The target was a STAS/SEC14 domain-containing protein from Colwelliaceae.

Target sequence: MQKHGHYHIEVIGNILISRFYGAWNYEQTKAYQEQVKLEAADIISSPWARIVDLSQWEGGGEETIAPLLMLQKWSEQHNCQFVIFVNPPLVPAFMLEKYGDPYGDYKVVDSIAEAISWAKSCLAK

Starting minibinder: MKIEVSKNELFFLVLMYFMFMMKDPEKGEKFYEKVNELLSDKNRKEFKEIIKRGAKSFKEIMKEFQ

The two are predicted to dock like this:
């Protein structure tokens, strides 16, 4: 691990887009968690979606699991309808495609553009 | 039938397991079984060990919702 990694967050309508870079540690994951809450503050009163671009993510250690799960639970409690993963690793992508839907909460796509299109379609319903 | 996965893939599979367990324990258990069927012996042991170590944190998180 050469860096703590970083992220970029963009909000477009009721869609919060996160791009993950590098390998994350606990401190970066907590920073991300707090920033998502801040960036989403104006959209959590209505149905919204998260897009997480994993194309350049090198993963996290075990210490990052709990804060990521806490963020997922917080999102669900605050009207987040689903999460769309862009380019997750190959085996996890296969498993998400196979087991990610009976509640439709997790989707896998190959590009941010596809993720935005899917999110807009689902939120309009 | 048995595959080896990278550390990043293993980490994400563990994360997915807990995410499914959070929504629906039956789906989480089914996912757990399917992953164990897929992984090499080495990765299966690692998968189970990481899950055991994360179980305490997961239980604490789930308490916030009961």

All structures and binding changes here were predicted by computer, not measured.

Under F18A and F20Y, the binder's predicted affinity moved sharply downward. In its first helix, A18 still touched target L69, though with a much smaller side chain. Y20 left target L96 and Y106 to hydrogen-bond with the backbone of Y99 and G100. The new bonds may not have repaid the lost hydrophobic contact, and the starting design remained the incumbent.

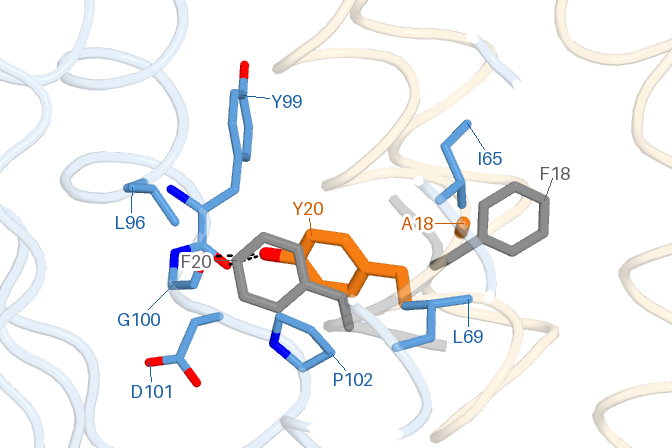
F20Y and F18A near target L69, L96, Y99 and G100, with old side chains gray, new ones orange and target residues blue. The close-ups each come from a single predicted structure, whose polar contacts are dashed; some don't hold up in repeat predictions, and the text doesn't count them.

N8F with R53H drew a predicted call of worse. The binder adopted a different pose, with F8 against target V83. Position 53, in the third helix, lost its salt bridge to target E62, plausibly because histidine is shorter than arginine and mostly uncharged.

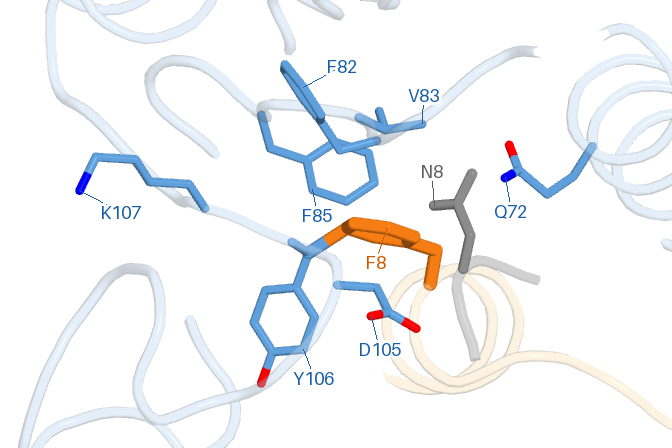
N8F near target F82, V83 and F85, with the old binder laid onto the new pose.

With E9L and F31E, predicted affinity fell steeply. L9 lay against target P89 and V91 but could not reproduce glutamate's hydrogen bond to the V91 backbone. In the second helix, E31 put a charge where phenylalanine had met the hydrophobic target M95, and that contact disappeared. Either loss could have mattered.

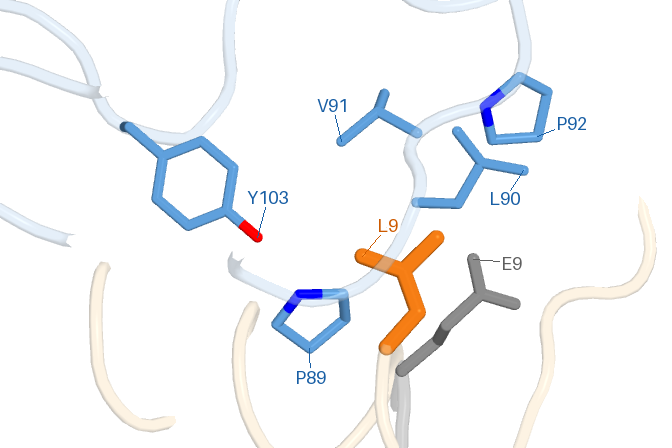
E9L beside target P89, V91 and P92.

Bearing K27R and K59E, the binder was predicted to bind more strongly. In the second helix, K27 had only grazed target D101, whereas R27 formed a salt bridge with D105, hydrogen-bonded to the Y99 backbone and rested on Y103. Position 59 made no steady contact either way, so arginine's reach and versatile charged tip seemed the likelier cause. This variant became the incumbent.

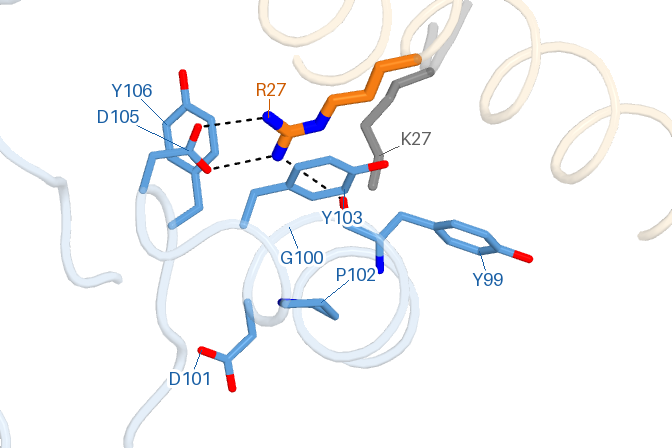
K27R among target Y99, Y103 and D105.

L38I and R53A modified the binder next, and its computed affinity fell. Residue 38, in the second helix, only brushed target M95 before and after. A53 gave up the salt bridge to target E62, the more obvious liability.

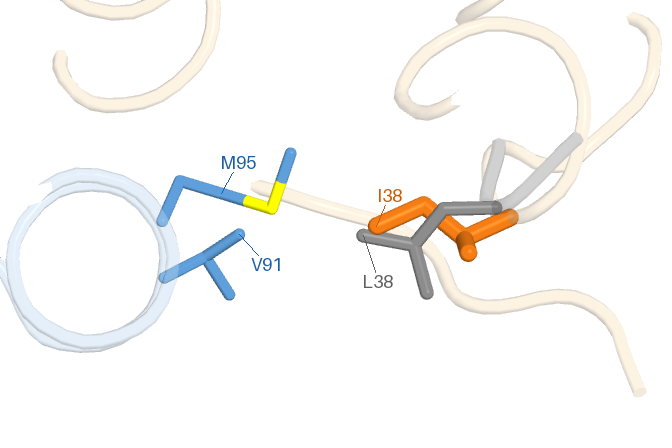
L38I near target V91 and M95.

Under N8Y and F12W, modelled affinity dropped a long way. Binder F12, in the first helix, had nestled among target L54, F85, P88, P89, P92 and L96. The pose shifted, taking W12 toward target L68, L69 and Q72, and Y8 from G59 to F82 and Y106. The larger rings may not have fitted the original arrangement.

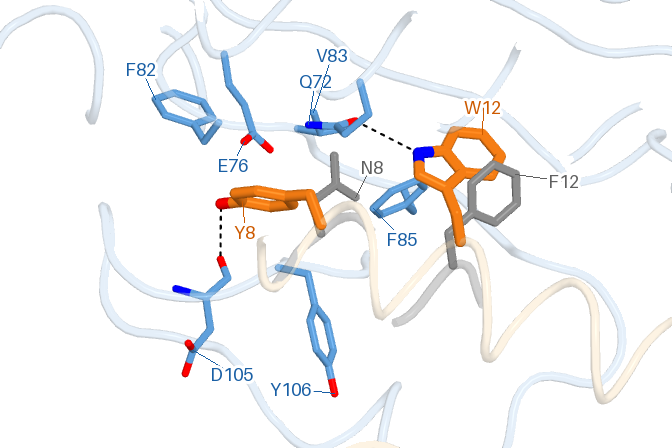
F12W and N8Y near target Q72, F82, F85 and Y106, with the old binder laid onto the new pose.

For N8G with R27T, the predicted call was far worse. G8 lost touch with target G59, while the short, neutral T27 made none of arginine's contacts with target Y99, Y103 and D105.

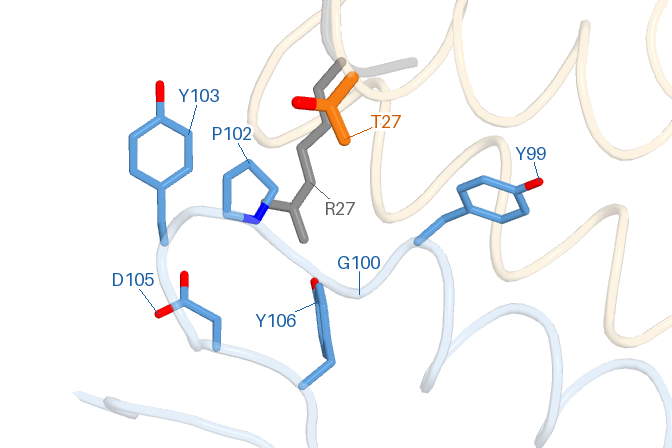
R27T near target Y99, P102, Y103 and D105.

With N8S and R27K, expected affinity fell markedly. S8 only skimmed target E58 and G59. K27 kept the positive charge but found no steady partner, suggesting that charge alone could not replace arginine's broad, hydrogen-bonding tip.

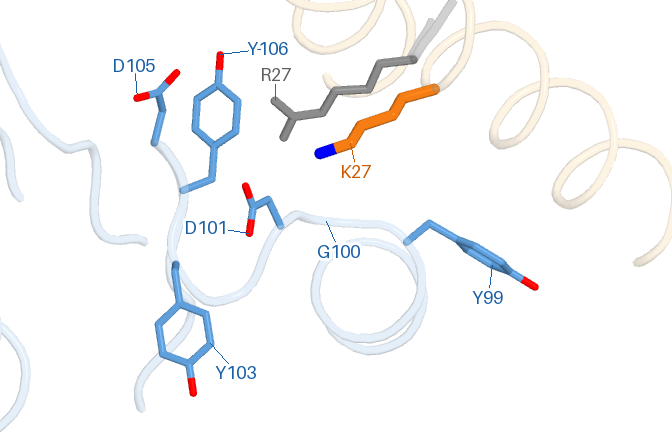
R27K near target Y99, Y103 and D105.

Bearing N8S and L13V, the binder was predicted to bind far less strongly. N8 had touched target G59, and L13, in the first helix, had covered V91, P92 and M95. Valine might have been too short for that hydrophobic patch, but the variant could not be placed reliably, so its contacts offered no explanation.

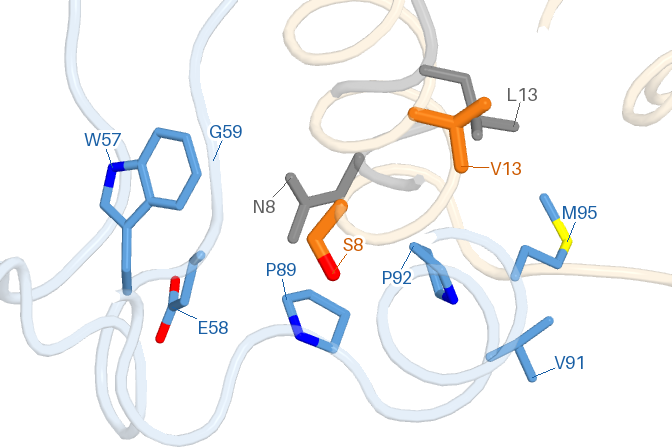
L13V and N8S near target G59, V91, P92 and M95.

F58Y and F65G altered the third helix, and computed affinity fell heavily. Y58 gained contact with target A66 and L69, but G65 surrendered phenylalanine's hold on target M70, K73 and Q77. Losing that ring probably outweighed the gain, and glycine also tends to loosen helices.

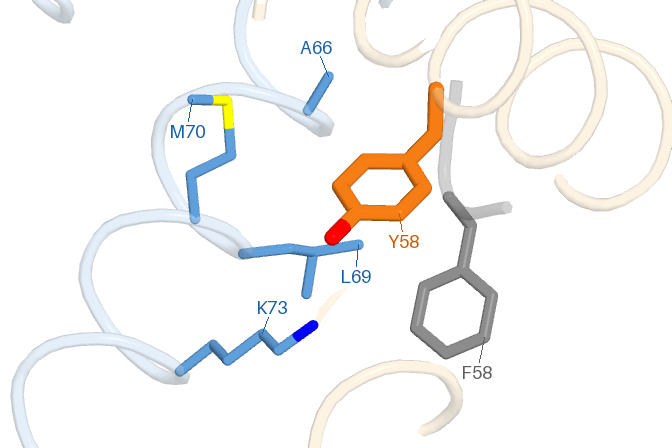
F58Y near target A66 and L69, with the old binder laid onto the new pose.

Under N8L and R53I, predicted affinity moved downward. L8 traded target G59 for W57, E58 and P89. I53 still touched target E62 but could not pair with its charge. Every replacement of R53 had lost this salt bridge and fared worse, though always alongside another substitution.

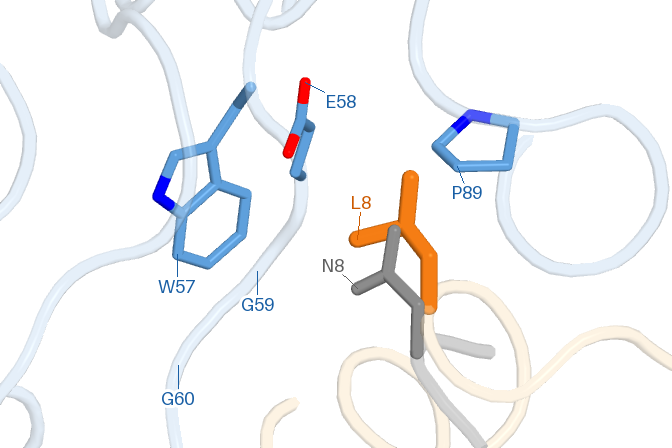
N8L among target W57, E58, G59 and P89.

F18E with K34F received a predicted call of far worse. Binder F18 had leaned on target L69, and K34, in the second helix, on M95 and Y99. A charge facing L69 was a plausible problem, but with no trustworthy pose the cause stayed uncertain.

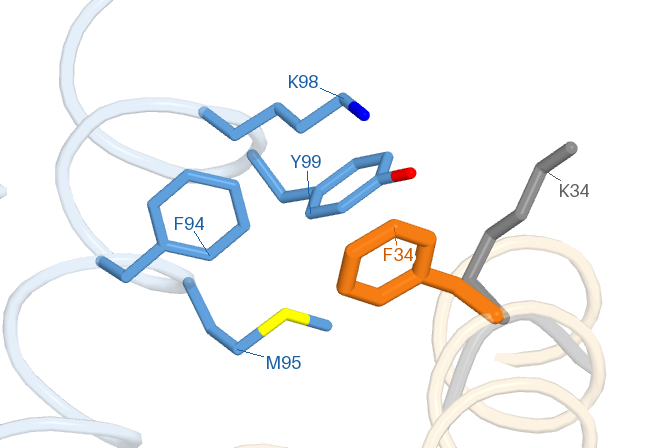
K34F near target M95 and Y99, with the variant laid onto the earlier design's pose.

With L15I and M16I, modelled affinity stayed about where it was. In the first helix, residue 15 moved from target L68 and L69 to I65, while residue 16 kept P92 and L96 but lost M95. These hydrophobic surfaces apparently tolerated some reshaping. The incumbent was retained.

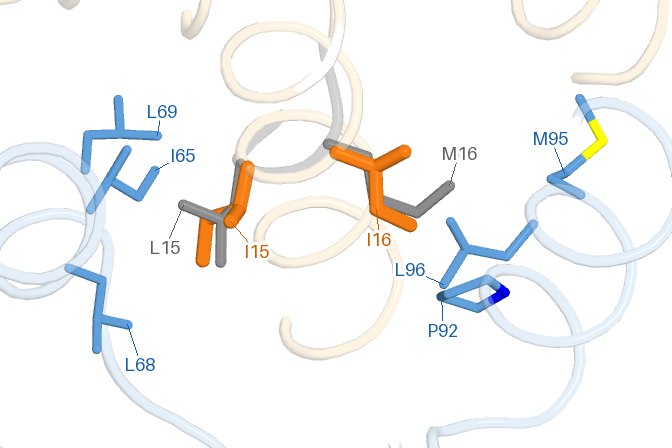
M16I and L15I near target I65, L68, L69, P92, M95 and L96.

Bearing K30E and S57D, the binder was expected to bind more strongly. Position 30, in the second helix, had no steady target contact in either form. In the third helix, D57 settled against target A66, which serine had scarcely reached. So small a contact change did not readily explain the gain. Both substitutions passed into the new incumbent.

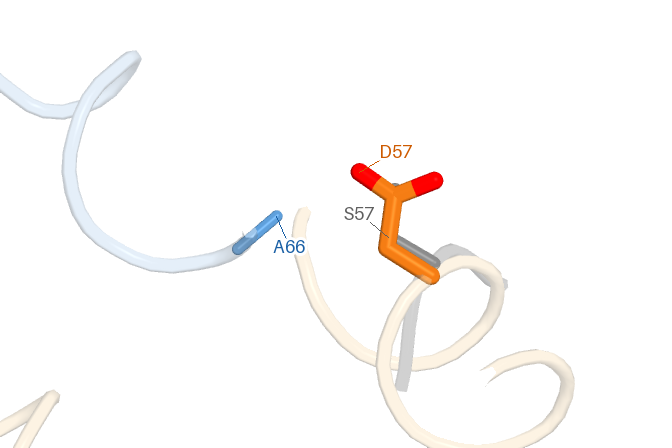
S57D beside target A66.

The binder was then modified through F18V and R27K, and its predicted affinity fell. The smaller V18 still met target L69, but binder M22 lost its contacts with L69, Q72 and K73. R27, which in this incumbent formed its salt bridge with target D101, gave way to a lysine that only grazed P102. Arginine again seemed the better anchor.

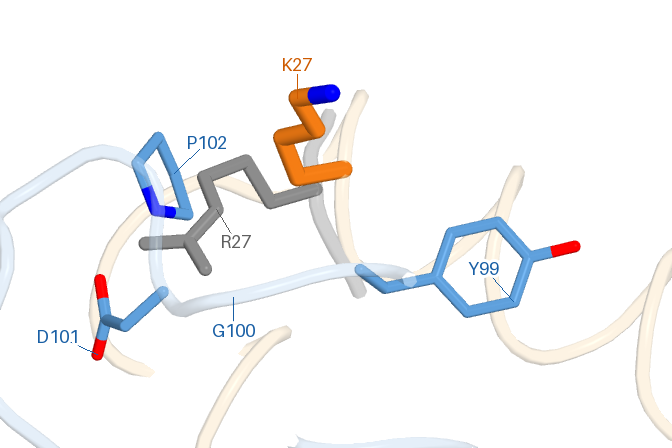
R27K near target D101 and P102.

Under F11N and F31Y, computed affinity moved upward. In the first helix, F11 had lain against target G61 and E62, while N11 kept E62 and hydrogen-bonded to the G60 backbone. A small polar side chain may have suited this glycine-rich loop, whose backbone is accessible. Y31 preserved the aromatic contact with target M95 and added Y99. Neither substitution could be credited alone, and both entered the incumbent.

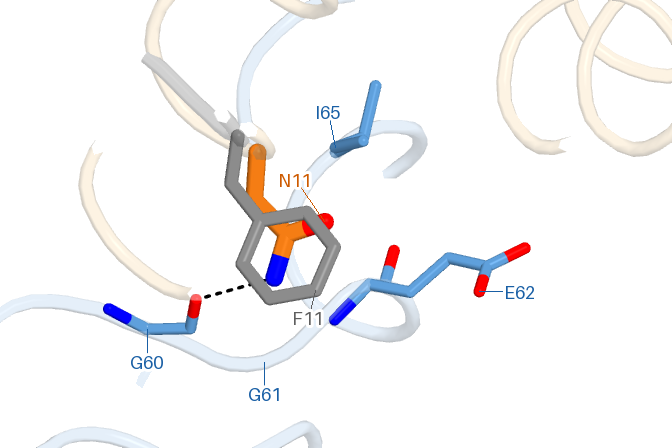
F11N beside target G60, G61 and E62.

For E9F with F18W, the predicted call was far worse. F9 lay against target E58 and P89 but, like leucine earlier, forfeited the hydrogen bond to the V91 backbone. The bulkier W18 still engaged only target L69, with no new partner to compensate.

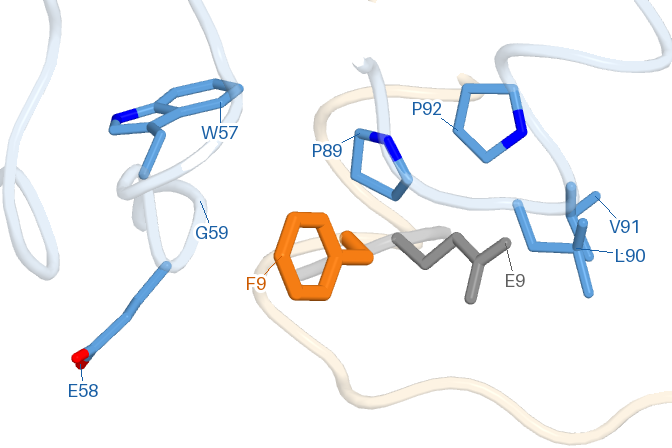
E9F near target E58, P89 and V91.

The best design overall carried F11N, K27R, K30E, F31Y, S57D and K59E. It was predicted to bind far better than the starting design, with a confidently modelled interface.

Final sequence: MKIEVSKNELNFLVLMYFMFMMKDPERGEEYYEKVNELLSDKNRKEFKEIIKRGAKDFEEIMKEFQ

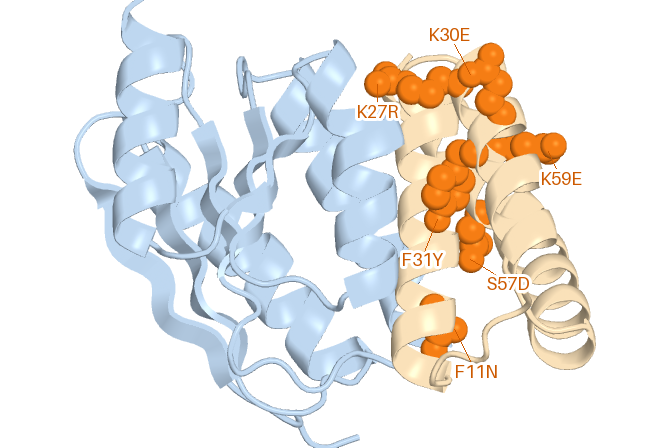
The whole final complex, with the target pale blue, the binder pale orange and side chains that differ from the start as orange spheres.

The predictions favored a hydrophobic first helix bordered by specific polar contacts, although paired substitutions left each position's share an inference. At the center, binder F12 lay among target L54, F85, P89 and P92, and L13 covered V91 and P92. Positions 15 and 16 accepted isoleucine, while F18 against target L69 and F20 against Y99 and Y106 were best left alone. Further out, the favored designs had an aromatic ring at binder position 31 for target M95, and F65 for target K73 and Q77.

Around this core, the predictions favored hydrogen-bonding side chains at binder N8, E9 and N11, facing the backbone of target E58, V91 and G60 respectively. They also favored arginine at position 27 for target D101 or D105, and at position 53 for target E62. The changes to avoid were those seen in variants with weaker predicted binding: replacing either arginine or N8, making position 9 hydrophobic, enlarging F12, shortening L13, stripping away F65, or placing glutamate against target L69 or M95.